Designing a nanobody against a clostridial YlbF family regulator

The target is a YlbF family regulator from Clostridia, or possibly one domain of it: MNYDALRALEQSLRDSREVLEYKRLKELVEENETTRALIKEHKRLQMLVQMSSMAGQRVPEEEMQRFQQISSLLYAGTDTSRYLVAEMRLQQVMADIYNAINQASGLSLELPGLS

The starting binder is a nanobody: QVQLQESGGGLVQAGGSLRLSCAASGNTVFINNNGWYRQAPGKEREFVAGIYLVLTGYADSVKGRFTISRDNAKNTVYLQMNSLKPEDTAVYYCAARDMKTLKTYWGQGTQVTVSS

Here is the predicted structure of the unmutated complex.
Amino acid sequence: MNYDALRALEQSLRDSREVLEYKRLKELVEENETTRALIKEHKRLQMLVQMSSMAGQRVPEEEMQRFQQISSLLYAGTDTSRYLVAEMRLQQVMADIYNAINQASGLSLELPGLS
Amino acid sequence: QVQLQESGGGLVQAGGSLRLSCAASGNTVFINNNGWYRQAPGKEREFVAGIYLVLTGYADSVKGRFTISRDNAKNTVYLQMNSLKPEDTAVYYCAARDMKTLKTYWGQGTQVTVSS
Repeated sequence: MNYDALRALEQSLRDSREVLEYKRLKELVEENETTRALIKEHKRLQMLVQMSSMAGQRVPEEEMQRFQQISSLLYAGTDTSRYLVAEMRLQQVMADIYNAINQASGLSLELPGLS
Repeated sequence: QVQLQESGGGLVQAGGSLRLSCAASGNTVFINNNGWYRQAPGKEREFVAGIYLVLTGYADSVKGRFTISRDNAKNTVYLQMNSLKPEDTAVYYCAARDMKTLKTYWGQGTQVTVSS
């Protein structure tokens, strides 16, 4: 396989608006230790919600309320709100790349324990 | 607000295939987690399949027969249903969760009937 195309994709991604905006905002919001801790907990809860949804399971109400509370705090701040949106947009770009690769190869990767 | 519209349901013989589609419209910026559920008469709505980015999960009863996928350019989620059985007869609903508010949006459903 020719890996020149992979290196071209890597460079395109590195120079993309989505990656540059995400990296800029991440550095900005993580300067504050309290904000960094809230983002870390938000990310943990987001993963819990996402993984439970894929398994058709309910998230405990306490964890859901905690996610809602932290989400409300982060979306009320201008820079933290922009960071969360930038992260979601980058996640979408990454999903598009993964789906294209899976379609080209015919490989379908599933998480252990979910399939 | 997000609106979901299912299509692709119908009548099919056992062993046959159908492909369901769920088109999303409205403010979809925070929608990156989608699912399919089904409800047979007299039963509770049950999970069928879910997708988050490239990660997928399935109910045990459909593993190996059903495949969930997403086309982001079309804001559309699919359920490819193969080797259909009469037990798969149900109204199929797509669901999407807004990851900012955690509100779940539901389509109105599409009927799938599998005859023996």

The site is mostly helical. Target residues V49, M54, M64 and F67 offer nonpolar surface beside polar Q46, Q50, S53 and S71, while Y75, V85 and M88 form another patch leading toward Q91, Q92 and A95. All structures and outcomes here are computed from models of the complex, not measured.

Numbering runs sequentially along each chain, without an antibody scheme. Labels such as M54 always mean target residues, and binder residues are given by position. Each trial alters the working design, the best so far.

Trial 1 makes F to W at position 30 in CDR1 and Y to F at position 58 in CDR2. The phenylalanine rests on Y75, V85 and M88, while the tyrosine has no steady partner. Predicted affinity falls, and the pair is dropped. Tryptophan keeps the same neighbours and adds a hydrogen bond to Y75, so the contacts do not explain the loss.

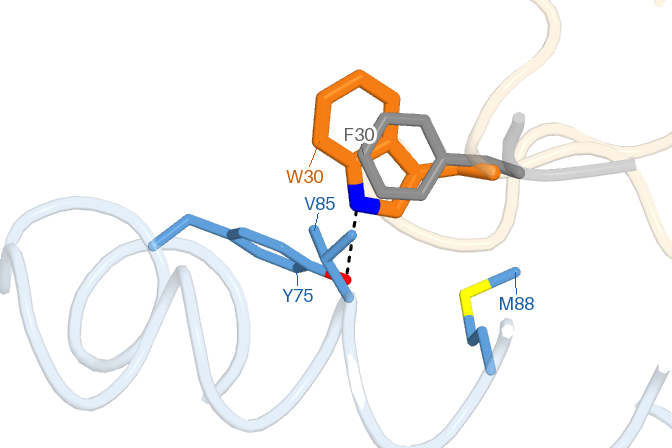
F to W at position 30, with the old side chain gray, the new one orange, and target residues Y75, V85 and M88 blue. The close-ups each come from a single predicted structure, whose polar contacts are dashed; the text goes by what most predictions agree on, which may be fewer bonds.

Trial 2 makes K to A at position 100 in CDR3, where lysine lies against Y75 and hydrogen-bonds through its backbone to S71. The mutation is predicted to be very harmful and is discarded. Alanine still meets Y75, but the bond disappears. The long side chain may help hold the backbone in place.

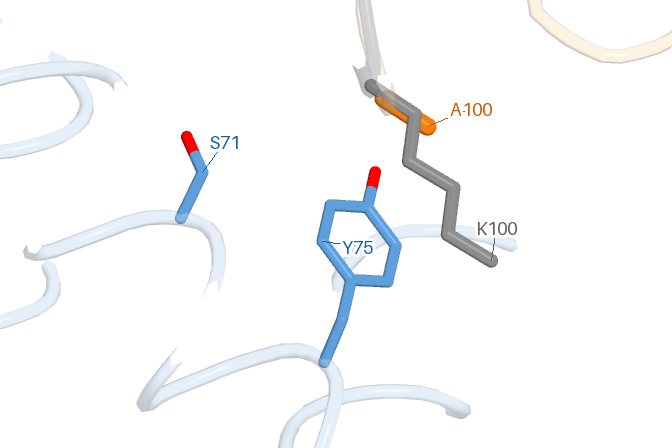
K to A at position 100, with target S71 and Y75.

Trial 3 makes G to F at position 50, which grazes M54, and Y to E at the unengaged position 58. The modelled interaction gets weaker, and neither stays. The ring packs against M54, but binder position 32 loses its hydrogen bond to Q50, suggesting that added bulk displaces neighbouring residues.

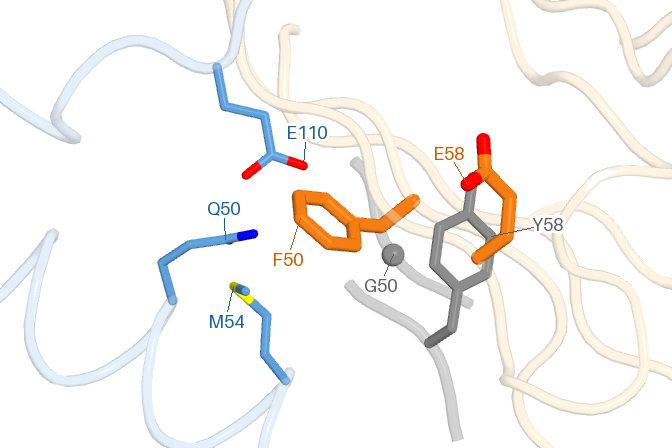
G to F at position 50 and Y to E at position 58, with target Q50, M54 and E110.

Trial 4 combines Y to N at position 58 with K to I at position 100, the partner of S71 and Y75. Predicted affinity falls sharply, so both are dropped. Asparagine finds no partner, and isoleucine, like alanine, keeps Y75 without the S71 bond. Losing lysine is the likelier cause.

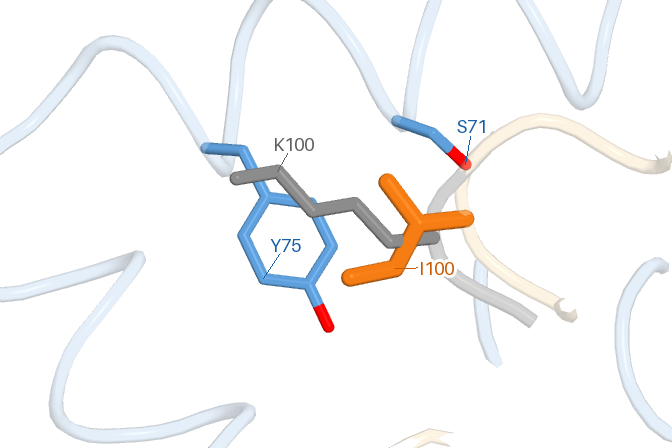
K to I at position 100, with target S71 and Y75.

Trial 5 makes F to L at position 30, L to I at position 53, T to Q at position 56 and Y to K at position 58. The phenylalanine covers the Y75 patch, the leucine meets Q91 and A95, and the others contribute little contact. The variant is expected to be a much weaker binder and is set aside. Its placement on the target is too uncertain to interpret.

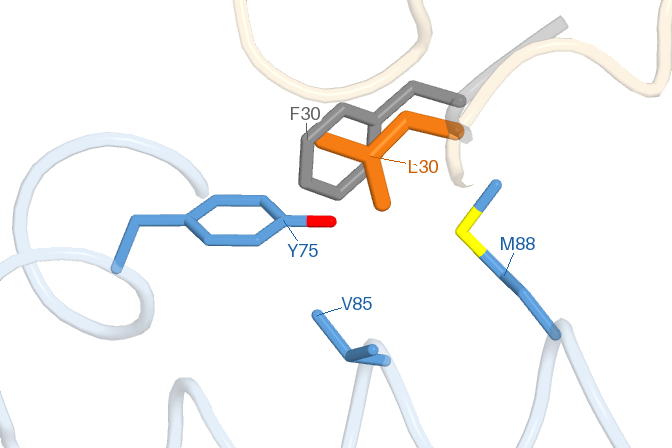
F to L at position 30, with target Y75, V85 and M88.

Trial 6 pairs F to L at position 30 with R to Y at position 97, where arginine touches V49 and hydrogen-bonds to S53. The pair is expected to reduce affinity and is not kept. Leucine reaches only M88, and tyrosine retains V49 without the bond. Poorer coverage of Y75 and V85 is a plausible cause, though neither mutation is isolated.

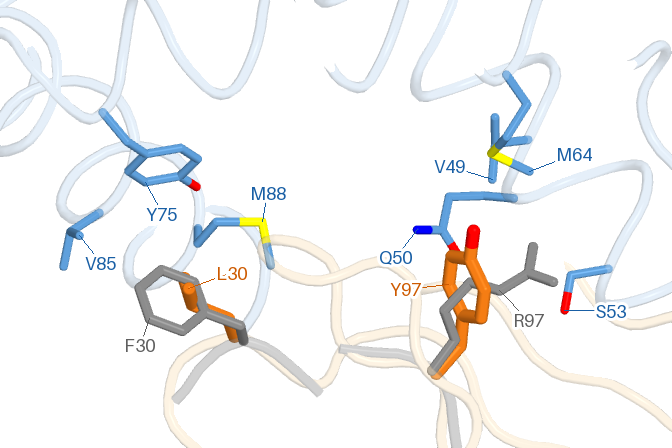
F to L at position 30 and R to Y at position 97, with target V49, Q50, S53, M64, Y75, V85 and M88.

Trial 7 makes Y to H at position 52, which lies on Q50 and M54, and L to Y at position 102, which lies on M64 and F67. The modelled interaction gets much weaker, leaving the working design unchanged. Histidine bonds to Q50 but leaves M54, binder positions 32 and 33 lose their Q50 bonds, and the new tyrosine adds V49. Lost M54 packing or crowding at position 102 could be responsible.

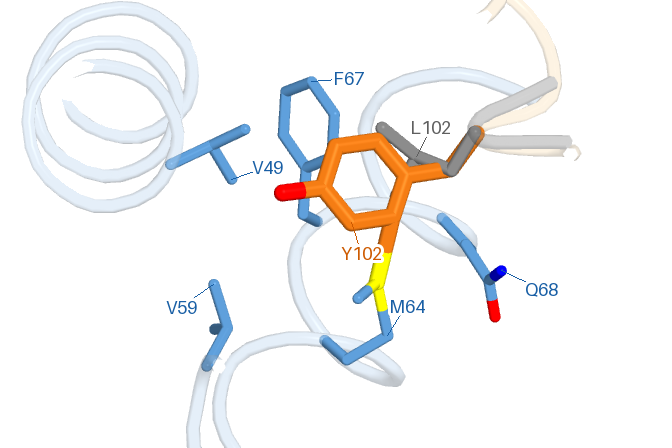
L to Y at position 102, with target V49, V59, M64, F67 and Q68.

Trial 8 makes V to F at position 29, L to Y at position 53, R to F at position 97 and T to Y at position 104. Beforehand, valine grazes M88, leucine meets Q91 and A95, arginine meets V49 and S53, and threonine has no steady partner. Predicted affinity rises, and all four enter the working design. Position 29 now covers V85, M88 and R89, with a backbone bond to Q92, and position 53 adds a hydrogen bond to Q91. Position 97 keeps only V49, and position 104 brushes S53. Broader aromatic packing probably helps, but the credit belongs to the group.

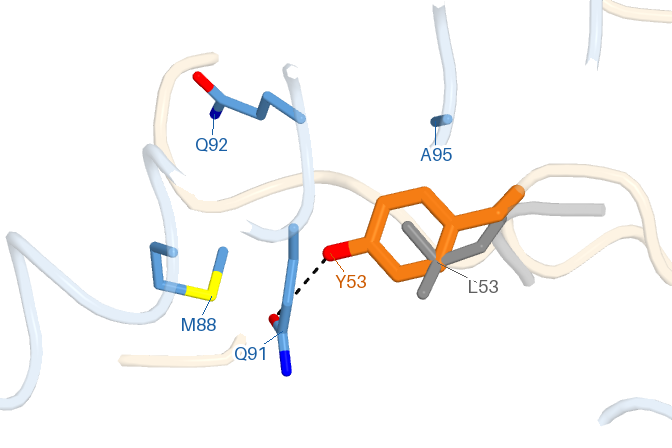
L to Y at position 53, with target M88, Q91, Q92 and A95.

Trial 9 makes F to S at position 29, Y to P at position 52, T to I at position 56 and Y to F at position 58. Position 29 covers the V85 patch, 52 meets Q50, M51 and M54, 56 bonds to the backbone of L109 and L111, and 58 makes only glancing contacts. The set is predicted to be harmful and is dropped. Serine keeps the Q92 bond without the packing, proline loses M51, and isoleucine loses the backbone bonds. Any of these could matter.

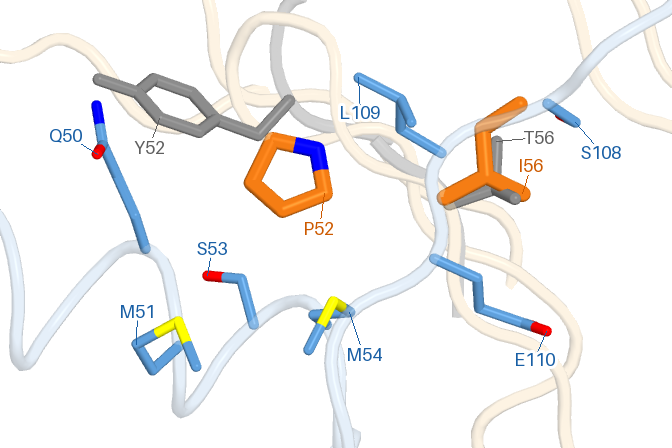
Y to P at position 52 and T to I at position 56, with target Q50, M51, S53, M54, S108, L109 and E110.

Trial 10 makes L to F at position 55, which touches M54 and L109. The mutation is predicted to be harmless but brings no gain, so leucine stays. Phenylalanine keeps M54 and trades L109 for L111, apparently an even exchange of nonpolar contacts.

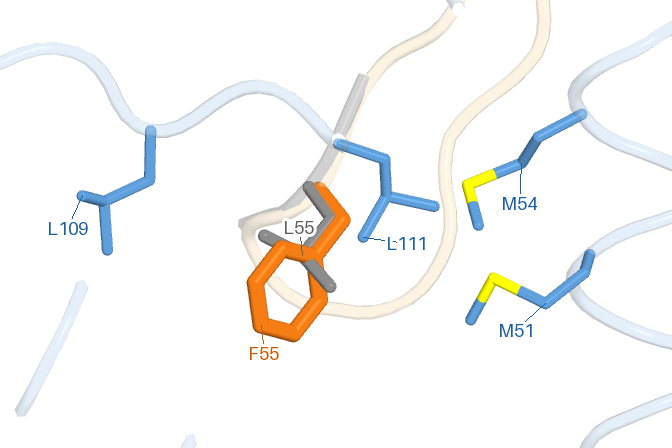
L to F at position 55, with target M51, M54, L109 and L111.

Trial 11 makes G to S at position 57, which skims M54, and L to P at position 102, now against F67 and Q68. The pair is expected to enhance affinity and is carried forward. Serine nestles against M54 and hydrogen-bonds to its backbone. Proline adds S71, and the backbone bond from position 100 to S71, which had slipped, returns. A new polar anchor and a stiffer CDR3 may both contribute.

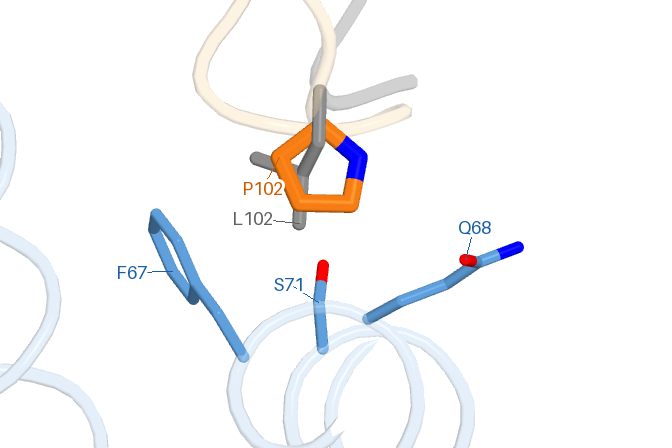
L to P at position 102, with target F67, Q68 and S71.

Trial 12 makes V to T at position 54, which touches Y98, and M to Q at position 99, which touches Q46, F67 and M88. Predicted affinity is about unchanged, and neither is adopted. Threonine shifts to A95, while glutamine bonds to Q46 and leaves F67. The polar gain may offset lost packing.

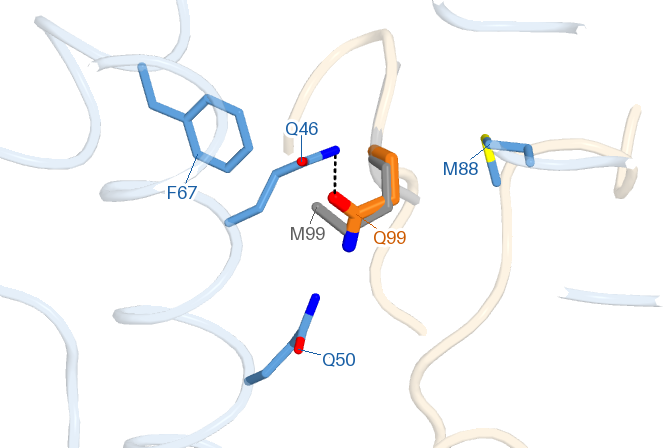
M to Q at position 99, with target Q46, Q50, F67 and M88.

Trial 13 makes N to D at position 33, I to L at position 51, K to I at position 100 and P to V at position 102. The asparagine bonds to Q50, the isoleucine grazes M54, and the lysine and proline together cover F67, Q68, S71 and Y75. The set is predicted to be very harmful and is rejected. Aspartate bonds to S53 instead, valine's backbone bonds to Q68, and position 100 again loses S71. Removing lysine may account for much of the drop, as trial 2 suggests.

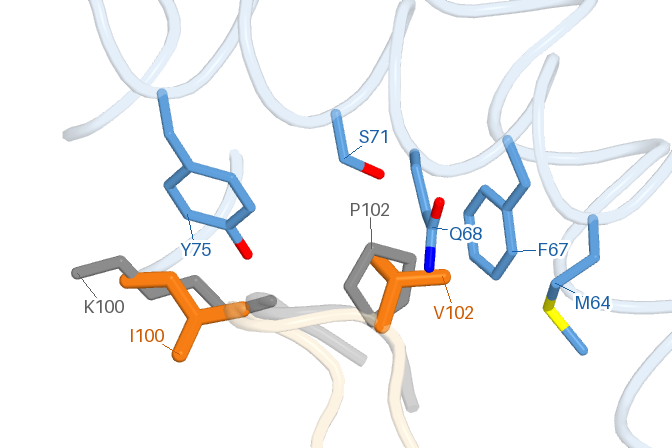
P to V at position 102 and K to I at position 100, with target M64, F67, Q68, S71 and Y75.

Trial 14 makes N to L at position 33, where asparagine lies against Q50 and hydrogen-bonds to it. The modelled interaction gets stronger, and leucine joins the working design. It leaves Q50 for V49, S53 and M54. Burying this largely nonpolar surface seems worth more than the hydrogen bond, perhaps because polar groups must shed water before they can pair.

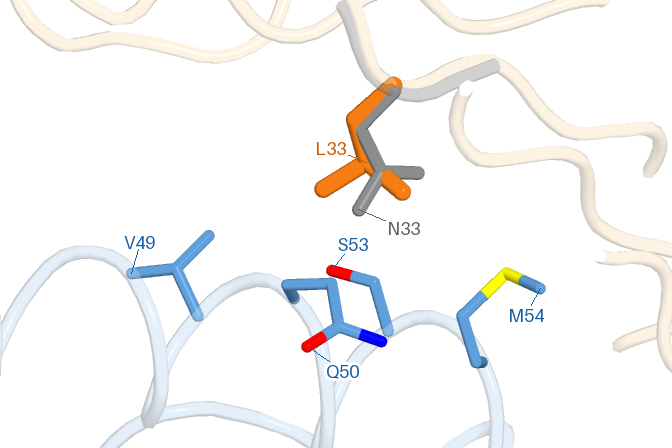
N to L at position 33, with target V49, Q50, S53 and M54.

Trial 15 makes Y to S at position 53, which engages Q91 and A95, and P to Y at position 102, which sits on F67, Q68 and S71. Predicted affinity falls steeply, and both are discarded. Serine loses the Q91 bond and scarcely reaches the target. The new tyrosine bonds to H42, but this apparently cannot repay losing the ring at position 53, the proline's rigidity, or both.

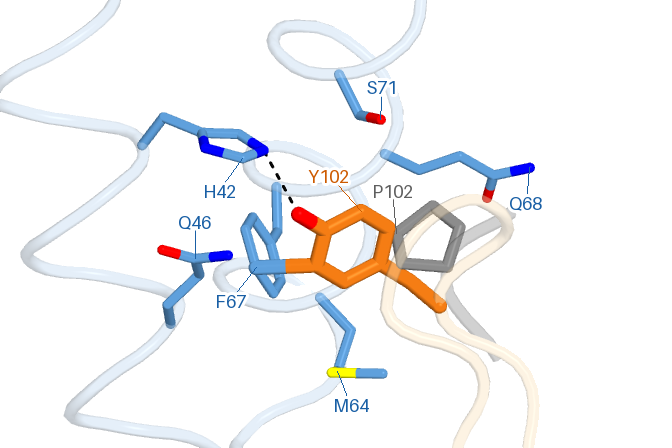
P to Y at position 102, with target H42, Q46, M64, F67, Q68 and S71.

Trial 16 makes G to S at position 50, I to L at position 51, Y to F at position 52 and F to I at position 97. The first two graze M54, the tyrosine meets Q50 and M54, and the phenylalanine now spans V49, M64 and F67. The variant is expected to be a weaker binder and is dropped. Position 52 keeps its partners, but 97 reaches only V49 and 33 loses V49 and M54. Thinner nonpolar packing is a likely reason.

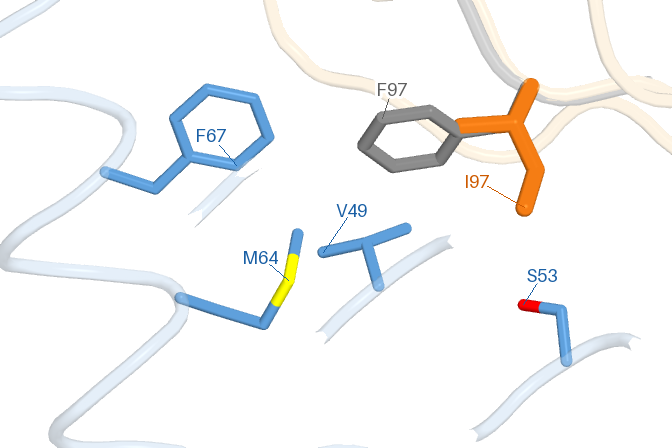
F to I at position 97, with target V49, S53, M64 and F67.

Trial 17 makes L to K at position 55 and T to P at position 101, which lightly touch M54 and Q68 respectively. The pair is expected to reduce affinity and is not retained. Lysine reaches M54 and S115, but position 33 loses V49 and M54, and position 100 loses its S71 bond. Proline, itself without a partner, may distort the adjacent backbone.

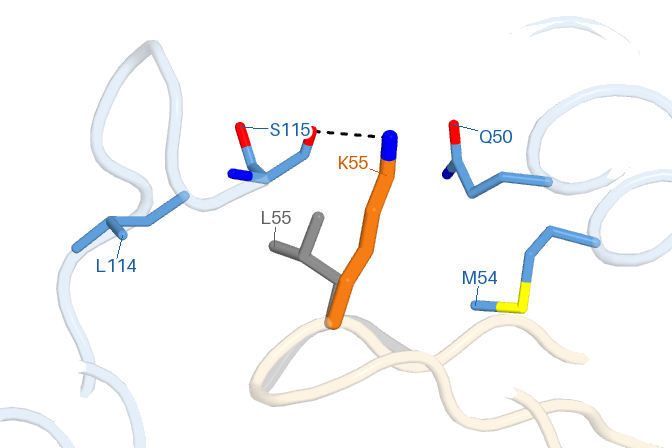
L to K at position 55, with target Q50, M54, L114 and S115.

Trial 18 makes Y to M at position 104, where tyrosine now hydrogen-bonds to S53. Predicted affinity holds roughly level, and tyrosine stays. Methionine only brushes S53, suggesting that this bond contributes little.

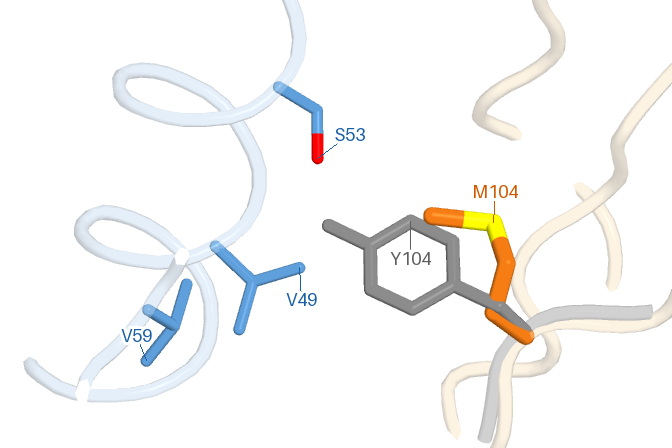
Y to M at position 104, with target V49, S53 and V59.

Trial 19 makes F to E at position 29, which covers V85, M88, R89 and Q92, and S to G at position 57, which bonds to the M54 backbone. The modelled interaction gets weaker, and both are dropped. Glutamate merely grazes M88, forming no salt bridge with R89, and glycine loses the bond. Either loss could explain the decline.

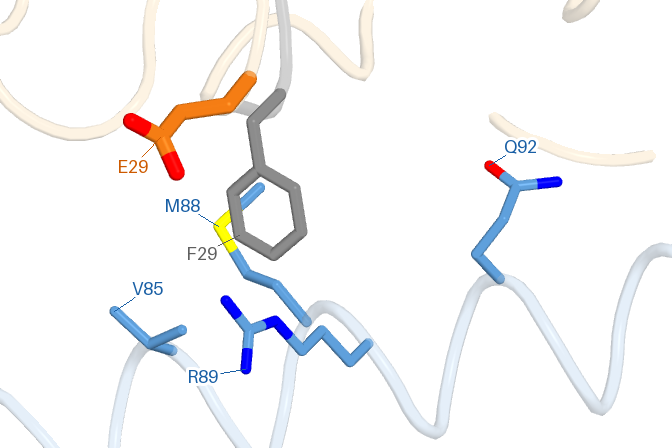
F to E at position 29, with target V85, M88, R89 and Q92.

The best design carries the mutations of trials 8, 11 and 14. It has a confidently modelled interface and is expected to be a much stronger binder than the start: QVQLQESGGGLVQAGGSLRLSCAASGNTFFINLNGWYRQAPGKEREFVAGIYYVLTSYADSVKGRFTISRDNAKNTVYLQMNSLKPEDTAVYYCAAFDMKTPKYYWGQGTQVTVSS

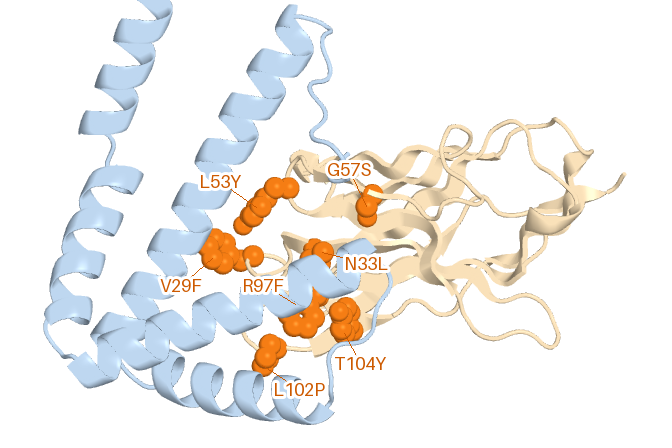
The whole final complex, with the target pale blue, the binder pale orange, and side chains that differ from the start as orange spheres.

The predictions favor broad nonpolar coverage of this target. On the binder, that means phenylalanines at positions 29 and 30 over Y75, V85 and M88, leucine at 33 against V49 and M54, and phenylalanine at 97 across V49, M64 and F67. They also favor tyrosine at 52 on Q50 and M54, tyrosine at 53 bonding to Q91, and serine at 57 bonding to the M54 backbone. Near S71, they prefer lysine at 100 and proline at 102. Of these preferences, only leucine at 33 and lysine at 100 rest on single mutations; the others are inferred from combinations.

Positions 54, 55, 99 and 104 tolerate some substitution with little predicted effect. The clearest thing to avoid is replacing the lysine at 100. Combinations that remove the rings at 29, 30, 53 or 97, or put phenylalanine at 50, proline at 101 or tyrosine at 102, also lower predicted affinity. An extra hydrogen bond is no assurance of improvement here, so each should be weighed against the packing it displaces.